An arginine in a loop just beyond a helix was the most distinctive residue of the binding site, where the starting design met it with both acidic and hydrophobic side chains. The target was a sucrose-phosphatase C-terminal domain-containing protein from Chloroflexota, and the design was a three-helix minibinder of 63 residues.

Target sequence: MSERETDYGREIIELHEFFGRWFRGELENTDAVFARFADVIGDDFHIIAPDGTITRRADLMTGLRAGYQRQHDAKVWIENIHLRQRVGTIRIVTYEEWIERDGQPKGRVSTVVFQENNAMPNGLQWLHVHETWLPEA

Starting binder sequence: METPRERFARLAEEIYERVMERAGSDDRDELIDIAFEIAREYFDDFGYEPWRIAYLVILLLDR

The predicted pose of the binder on its target:
């Protein structure tokens, strides 16, 4: 079964493909292009990094804009997407985000809380992400 | 004992200082470029998230 067959799988994969292209400079550096990311991130979005630091939407936007075309070797991909809970219009989904540089991949398992929203490209808005390192092998 | 947040803050300050030592100007794009170059040395520390480095340098520049 393709991980793109579900709306949440599609959204997670497409947004991380956007990140890769943005960092490699394969997209135009325009507000219209950046909107694919910016428009799906909720006004009160927070992401908690594996070290426990918390980034709010505004700071995330600043960091991503600053990163345009500054990671030519960035390779990001997604694995093991699982729907864990659906409560009304809220989806709780887990996935693995893998990032490789210089042939050395590192992975994190991420929990996303989505809000269903028909105005979004895949019908889902990102409300919250919490990430942790995958265990050492 | 240093907590993960304290370690993160210490590394951010260290990178800022190295950026300012290396920079030839106060140009914001130059400072961010240097920050991304230096950040490659801290790849394991920041978990492959170079946007966090740029964000930190911007915070330090704006303080």
């Amino acid at each position: 079964m393709s991980e793109r067959e579900t709306d949440y799988g599609r959204e997670i994969i497409e947004l991380h493909e956007f990140f890769g292209r943005w960092f490699r400079g394969e997209l135009e550096n325009t507000d219209a292009v950046f909107a694919r990311f910016a428009d799906v991130i909720g006004d009160d979005f927070h992401i908690i990094a594996p070290d426990g630091t918390i980034t709010r939407r505004a700071d995330l936007m600043t960091g991503l804009r600053a990163g345009y075309q500054r990671q030519h070797d960035a390779k990001v991909w997604i694995e093991n997407i699982h729907l864990r809970q659906r409560v009304g219009t809220i989806r709780i989904v887990t996935y693995e985000e893998w990032i490789e540089r210089d042939g050395q991949p590192k992975g994190r398992v991420s929990t996303v809380v989505f809000q269903e929203n028909n105005a979004m490209p895949n019908g889902l808005q990102w409300l919250h992400v919490h990430e942790t390192w995958l265990p050492e092998a | 004992m240093e907590t993960p947040r304290e370690r993160f803050a210490r590394l951010a300050e260290e990178i800022y200082e190295r950026v300012m030592e290396r920079a030839g100007s106060d140009d914001r794009d130059e400072l961010i470029d240097i920050a991304f170059e230096i950040a490659r040395e801290y790849f394991d520390d920041f978990g492959y998230e170079p946007w966090r480095i740029a964000y930190l340098v911007i915070l330090l520049l704006d303080r």

All structures were computed, and changes in binding were judged from these predictions rather than measured at the bench. Each round edited the template, meaning the best design so far, and was compared with it.

Round 1 changed F to L at position 36, in the binder's second helix, where the ring lay against target A66, G67, R70 and Q71. The variant was a comparable predicted binder and was not adopted. Of these partners leucine kept only R70, a loss that was apparently tolerable in the starting design.

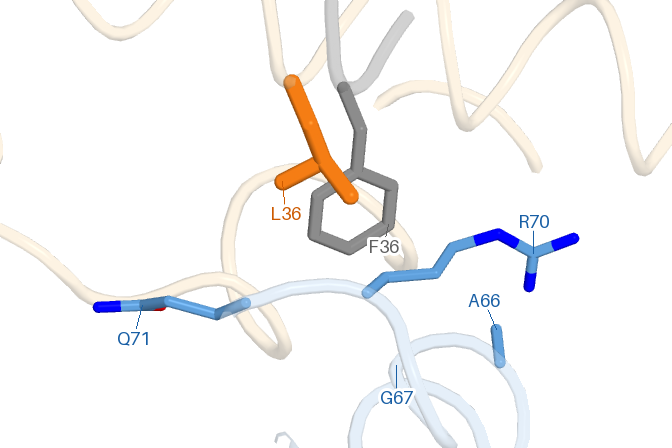
F to L at position 36, with the old side chain gray, the new one orange, and target A66, G67, R70 and Q71 blue. In every panel, a dashed line is a polar contact in that particular model; the text goes by what most predictions agree on, which may be fewer bonds.

In round 2, Y to A at position 55 replaced a third-helix tyrosine resting on target D59. This design was a better predicted binder and became the template. Alanine touched target D59 and T62, while binder F43 reached target I99 and binder R52 reached target I47. The smaller side chain probably let the helix seat more closely.

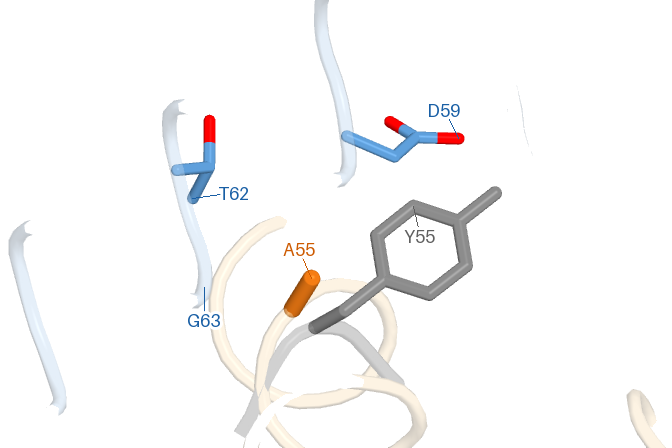
Y to A at position 55, beside target D59, T62 and G63.

Round 3 introduced F to Y at position 36, whose ring now contacted target A66, G67 and R70. A poorer predicted binder resulted. Tyrosine hydrogen-bonded to the backbone of target G63 and G67, but binder Y48 lost its hydrogen bond to target T53 and binder W51 left target L64. Accommodating the hydroxyl may have disturbed the wider fit.

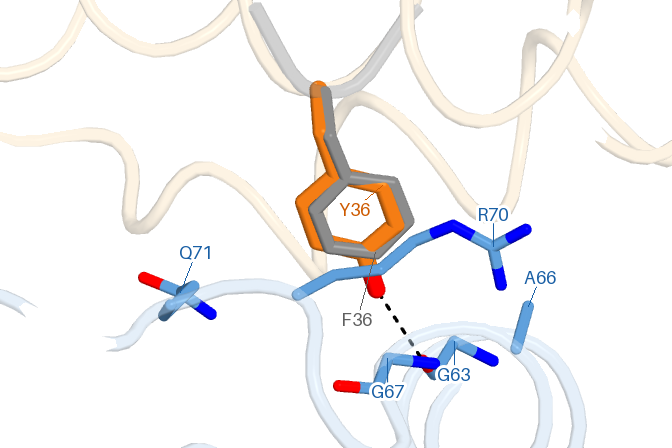
F to Y at position 36, among target G63, A66, G67, R70 and Q71.

Round 4 combined R to E at position 40 with A to F at position 55. The arginine had paired with target D73, and the alanine had touched target D59 and T62. The combination was a poorer predicted binder. Glutamate formed a salt bridge with target R101 but lay near the negative D73, while phenylalanine met target G63 instead. Repulsion, bulk or both could have been responsible.

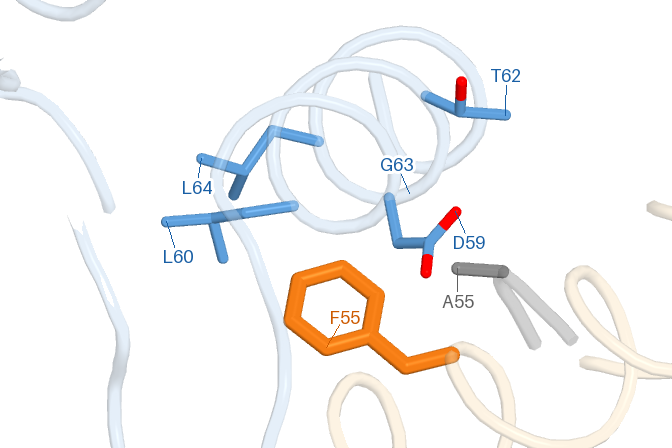
A to F at position 55, near target D59, T62 and G63.

The edits in round 5 were D to I at position 33 and R to Y at position 40, residues salt-bridged to target R70 and D73, respectively. Together they gave a far poorer predicted binder, which could not be placed reliably on the target. Removing complementary charges was a plausible cause, though neither edit could be singled out.

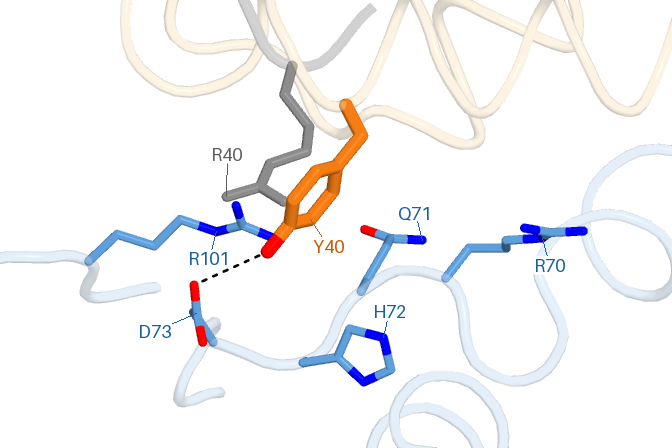
R to Y at position 40, with target R70, D73 and R101.

Round 6 changed I to Y at position 32, a second-helix residue lying against target R70. The variant was a poorer predicted binder. Tyrosine kept that contact and added target A66, so the contacts did not explain the decline.

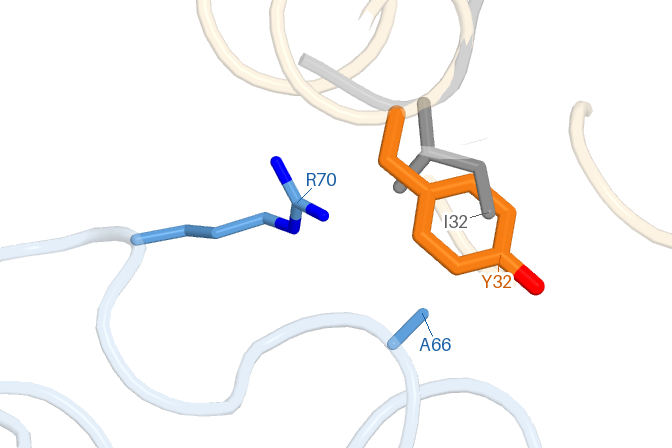
I to Y at position 32, next to target A66 and R70.

Round 7 paired R to Y at position 5, a first-helix site with no consistent target partner, with F to I at position 36, which covered target A66, G67 and R70. The result was a poorer predicted binder. Tyrosine reached target I54, isoleucine retained only R70, and binder Y48 parted from target D51. Leucine had lost similar packing at position 36 without penalty, so isoleucine's branching or the new tyrosine may have mattered more.

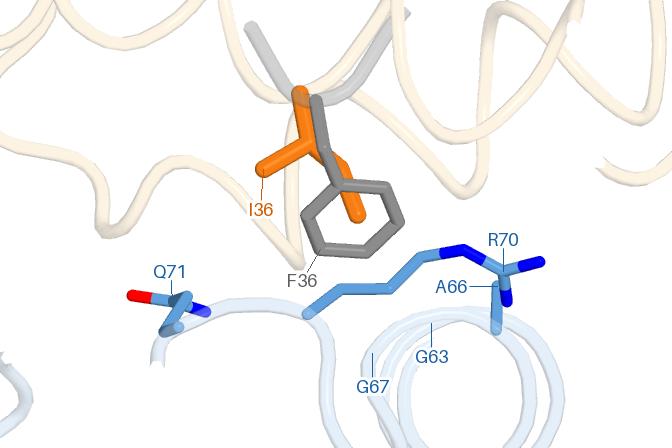
F to I at position 36, facing target A66, G67, R70 and Q71.

Round 8 brought Y to K at position 48 and A to Y at position 55. The loop tyrosine had lain against target D51 and T53 and hydrogen-bonded to them, while the alanine adjoined target D59 and T62. This design proved a poorer predicted binder. Its placement was too uncertain to assign contacts, but losing the loop's anchor or restoring bulk at position 55 could have contributed.

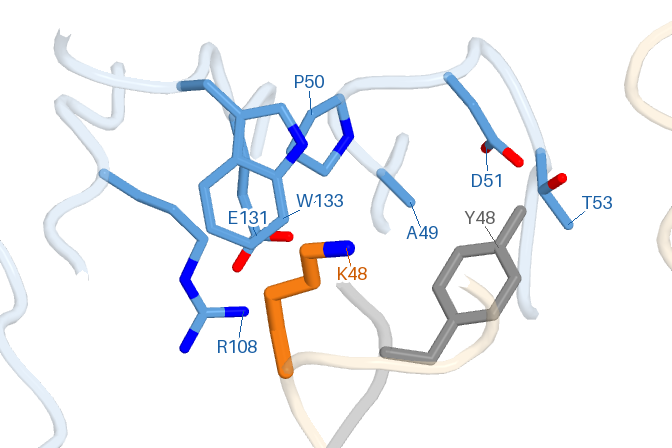
Y to K at position 48, with the variant laid onto the earlier design's pose near target D51, T53 and W133.

In round 9, the edit was R to Q at position 5, where arginine had made no lasting contact with the target. A far better predicted binder emerged and became the template. Glutamine hydrogen-bonded to the backbone of target I54, although binder Y48 gave up its bond to target T53. A shorter, neutral amide, able to donate and accept hydrogen bonds, probably suited this strand better than arginine.

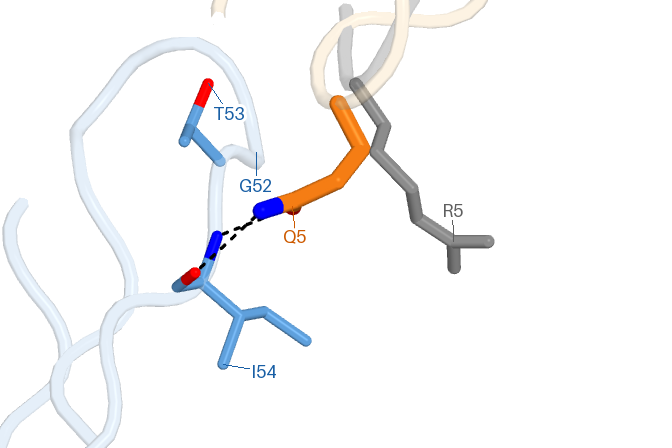
R to Q at position 5, alongside target G52, T53 and I54.

Round 10 changed D to S at position 33 and E to D at position 49, acids paired respectively with target R70 and R108. The variant was a far poorer predicted binder. Serine offered R70 only a hydrogen bond. Aspartate kept the bridge to R108 but approached target E131, and binder G47 lost its backbone bond to R108. A weaker hold on either arginine may have been the cause.

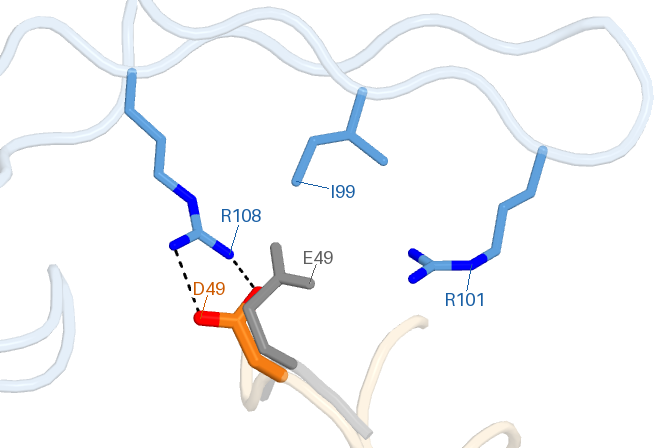
E to D at position 49, with target I99, R101 and R108.

Round 11 applied F to Y at position 36 to the newer template, where the ring contacted target A66, G67, R70 and Q71. Here it yielded a far poorer predicted binder. Tyrosine retained just G67 and R70, and binder G47 released target R108. Since leucine had tolerated similar losses, the added hydroxyl seemed the likelier problem.

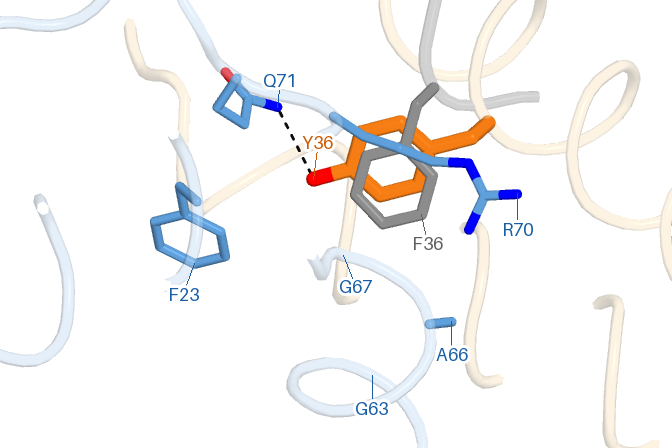
F to Y at position 36, surrounded by target F23, A66, G67, R70 and Q71.

With A to H at position 55, round 12 altered the residue next to target D59 and T62. This was a far poorer predicted binder. Histidine hydrogen-bonded to D59, but the binder shifted and its R7 lost a salt bridge to target D51. As with tyrosine and phenylalanine, the ring appeared too large for the position.

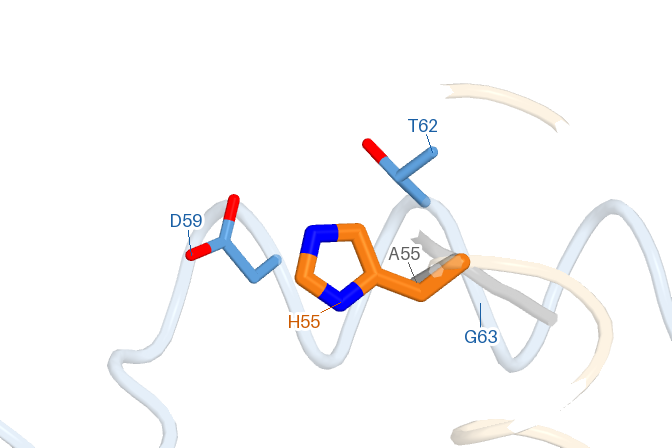
A to H at position 55, opposite target D59, T62 and G63.

Round 13 introduced F to Y at position 8, which touched target T53, and F to Y at position 43, which touched target I99, R101 and K106. The pair produced a better predicted binder, and both edits were carried forward. Binder Y8 stayed on T53, Y43 kept R101 and K106, and binder R52 gained target L60. More polar rings may have suited these polar surroundings, but their separate contributions were unresolved.

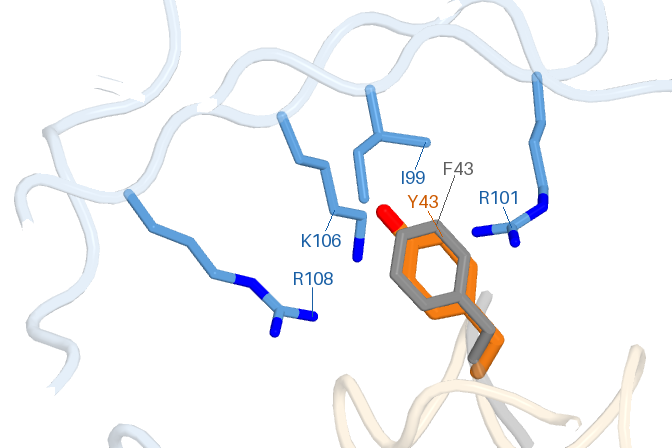
F to Y at position 43, near target I99, R101, K106 and R108.

Round 14 changed Y to L at position 43, where the ring leaned on target R101 and K106. The leucine variant was a far poorer predicted binder. Its side chain kept only R101, and although binder D44 paired with K106, binder D45 approached the like-charged target D51. A flat aromatic face probably supported the long basic side chains better.

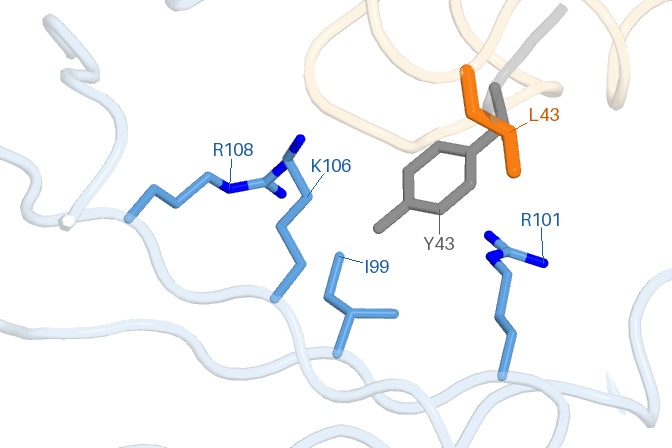
Y to L at position 43, beside target I99, R101 and K106.

In round 15, R to Y at position 52 replaced a third-helix arginine that touched target I47 and L60, lay near target R108 and paired with target E131. The edit made a poorer predicted binder. Tyrosine preserved the hydrophobic contacts but not the salt bridge, suggesting that the charge was useful despite its positive neighbour.

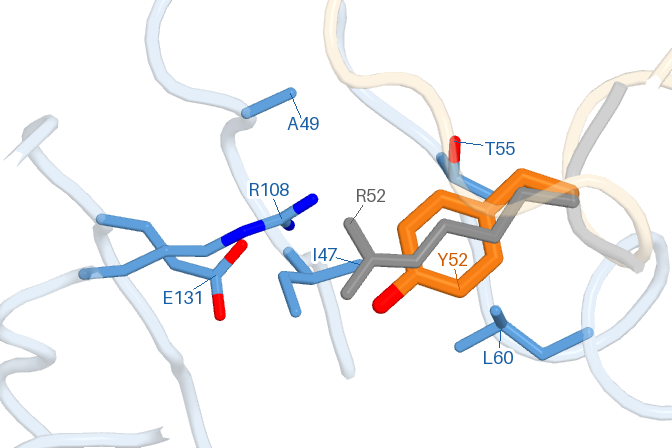
R to Y at position 52, among target I47, L60, R108 and E131.

Round 16 joined D to Q at position 29 with E to K at position 49. The aspartate had paired with target R70, and the glutamate with target R101 and R108. The outcome was a poorer predicted binder. Glutamine still hydrogen-bonded to R70, while lysine bridged to target E97 and E131 but sat beside the positive R108. The new pairings apparently did not make up for the old.

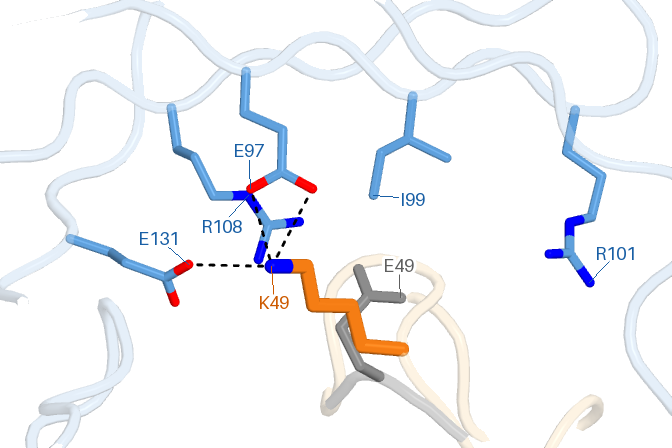
E to K at position 49, with target E97, R101, R108 and E131.

Round 17 introduced G to D at position 47, a loop residue whose backbone hydrogen-bonded to target R108. This design was a far poorer predicted binder. Aspartate kept the bond and touched target W133, yet binder R40 lost target D73 and R101. The loop may have depended on glycine's small size or backbone freedom.

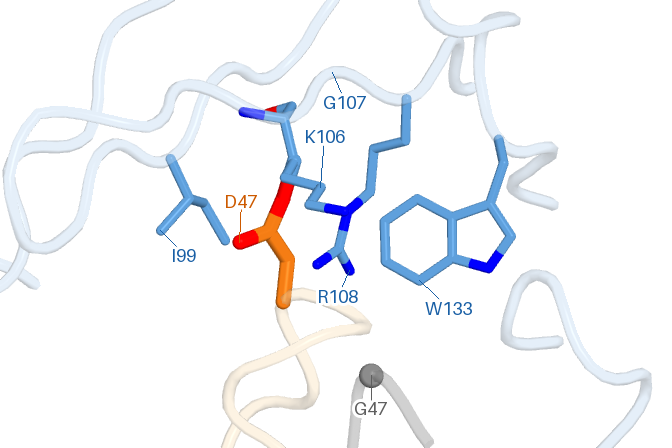
G to D at position 47, with the old binder laid onto the new pose near target R108 and W133.

Round 18 combined A to E at position 9, which lacked a regular target contact, with Y to R at position 43, which rested on target R101 and K106. A far poorer predicted binder resulted. Glutamate found no stable partner, while arginine paired with target D73 in place of binder R40 and lay close to the positive R101. Crowded charges were a possible cause, though an effect of position 9 could not be excluded.

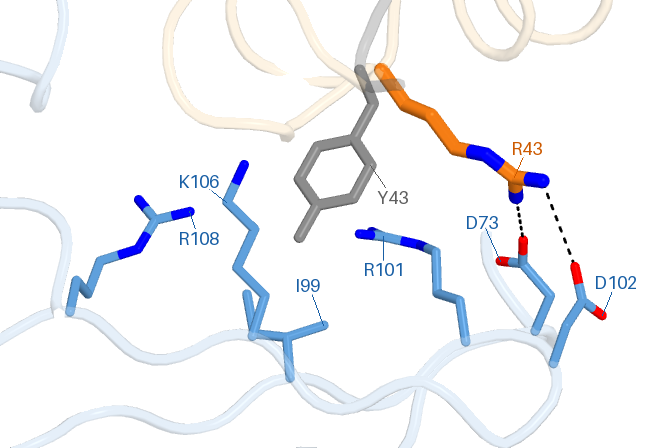
Y to R at position 43, facing target D73, R101 and K106.

The best design overall was the template from round 13, a far better predicted binder than the start, with a confidently modelled interface. It carried R to Q at position 5, F to Y at positions 8 and 43, and Y to A at position 55.

Final binder sequence: METPQERYARLAEEIYERVMERAGSDDRDELIDIAFEIAREYYDDFGYEPWRIAALVILLLDR

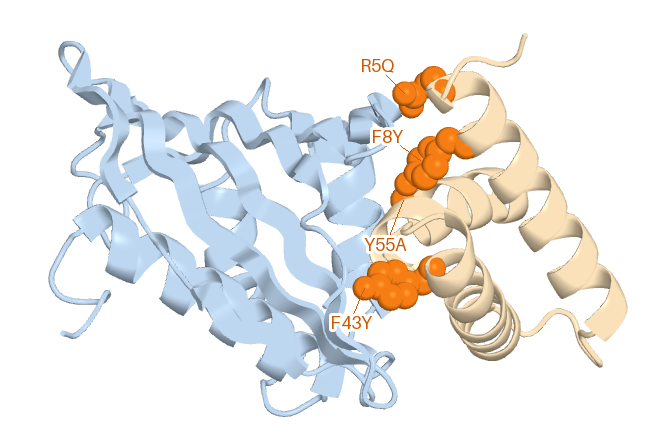
The final complex, with the target pale blue, the binder pale orange and the side chains that differ from the start as orange spheres.

The predictions most clearly favored glutamine at binder position 5, bonding to the backbone of target I54, and a small residue at position 55, against target D59 and T62. They also favored an aromatic ring at 43 beside target R101 and K106, glycine at 47, and arginine at 52 opposite target E131. Isoleucine was preferred to tyrosine at 32, and phenylalanine suited 36, although leucine was tolerated in the starting design.

Binder acids at 29 and 33 faced target R70, glutamate at 49 faced target R101 and R108, and tyrosines at 8 and 48 met target T53 and D51, but support for these came only from paired edits. Binder W51 occupied the hydrophobic patch of target F23, L60 and L64 and was never varied. The predictions argued against rings at 55, a hydroxyl at 36, leucine at 43 and aspartate at 47, and more generally against gaining a local contact at the expense of the fit elsewhere.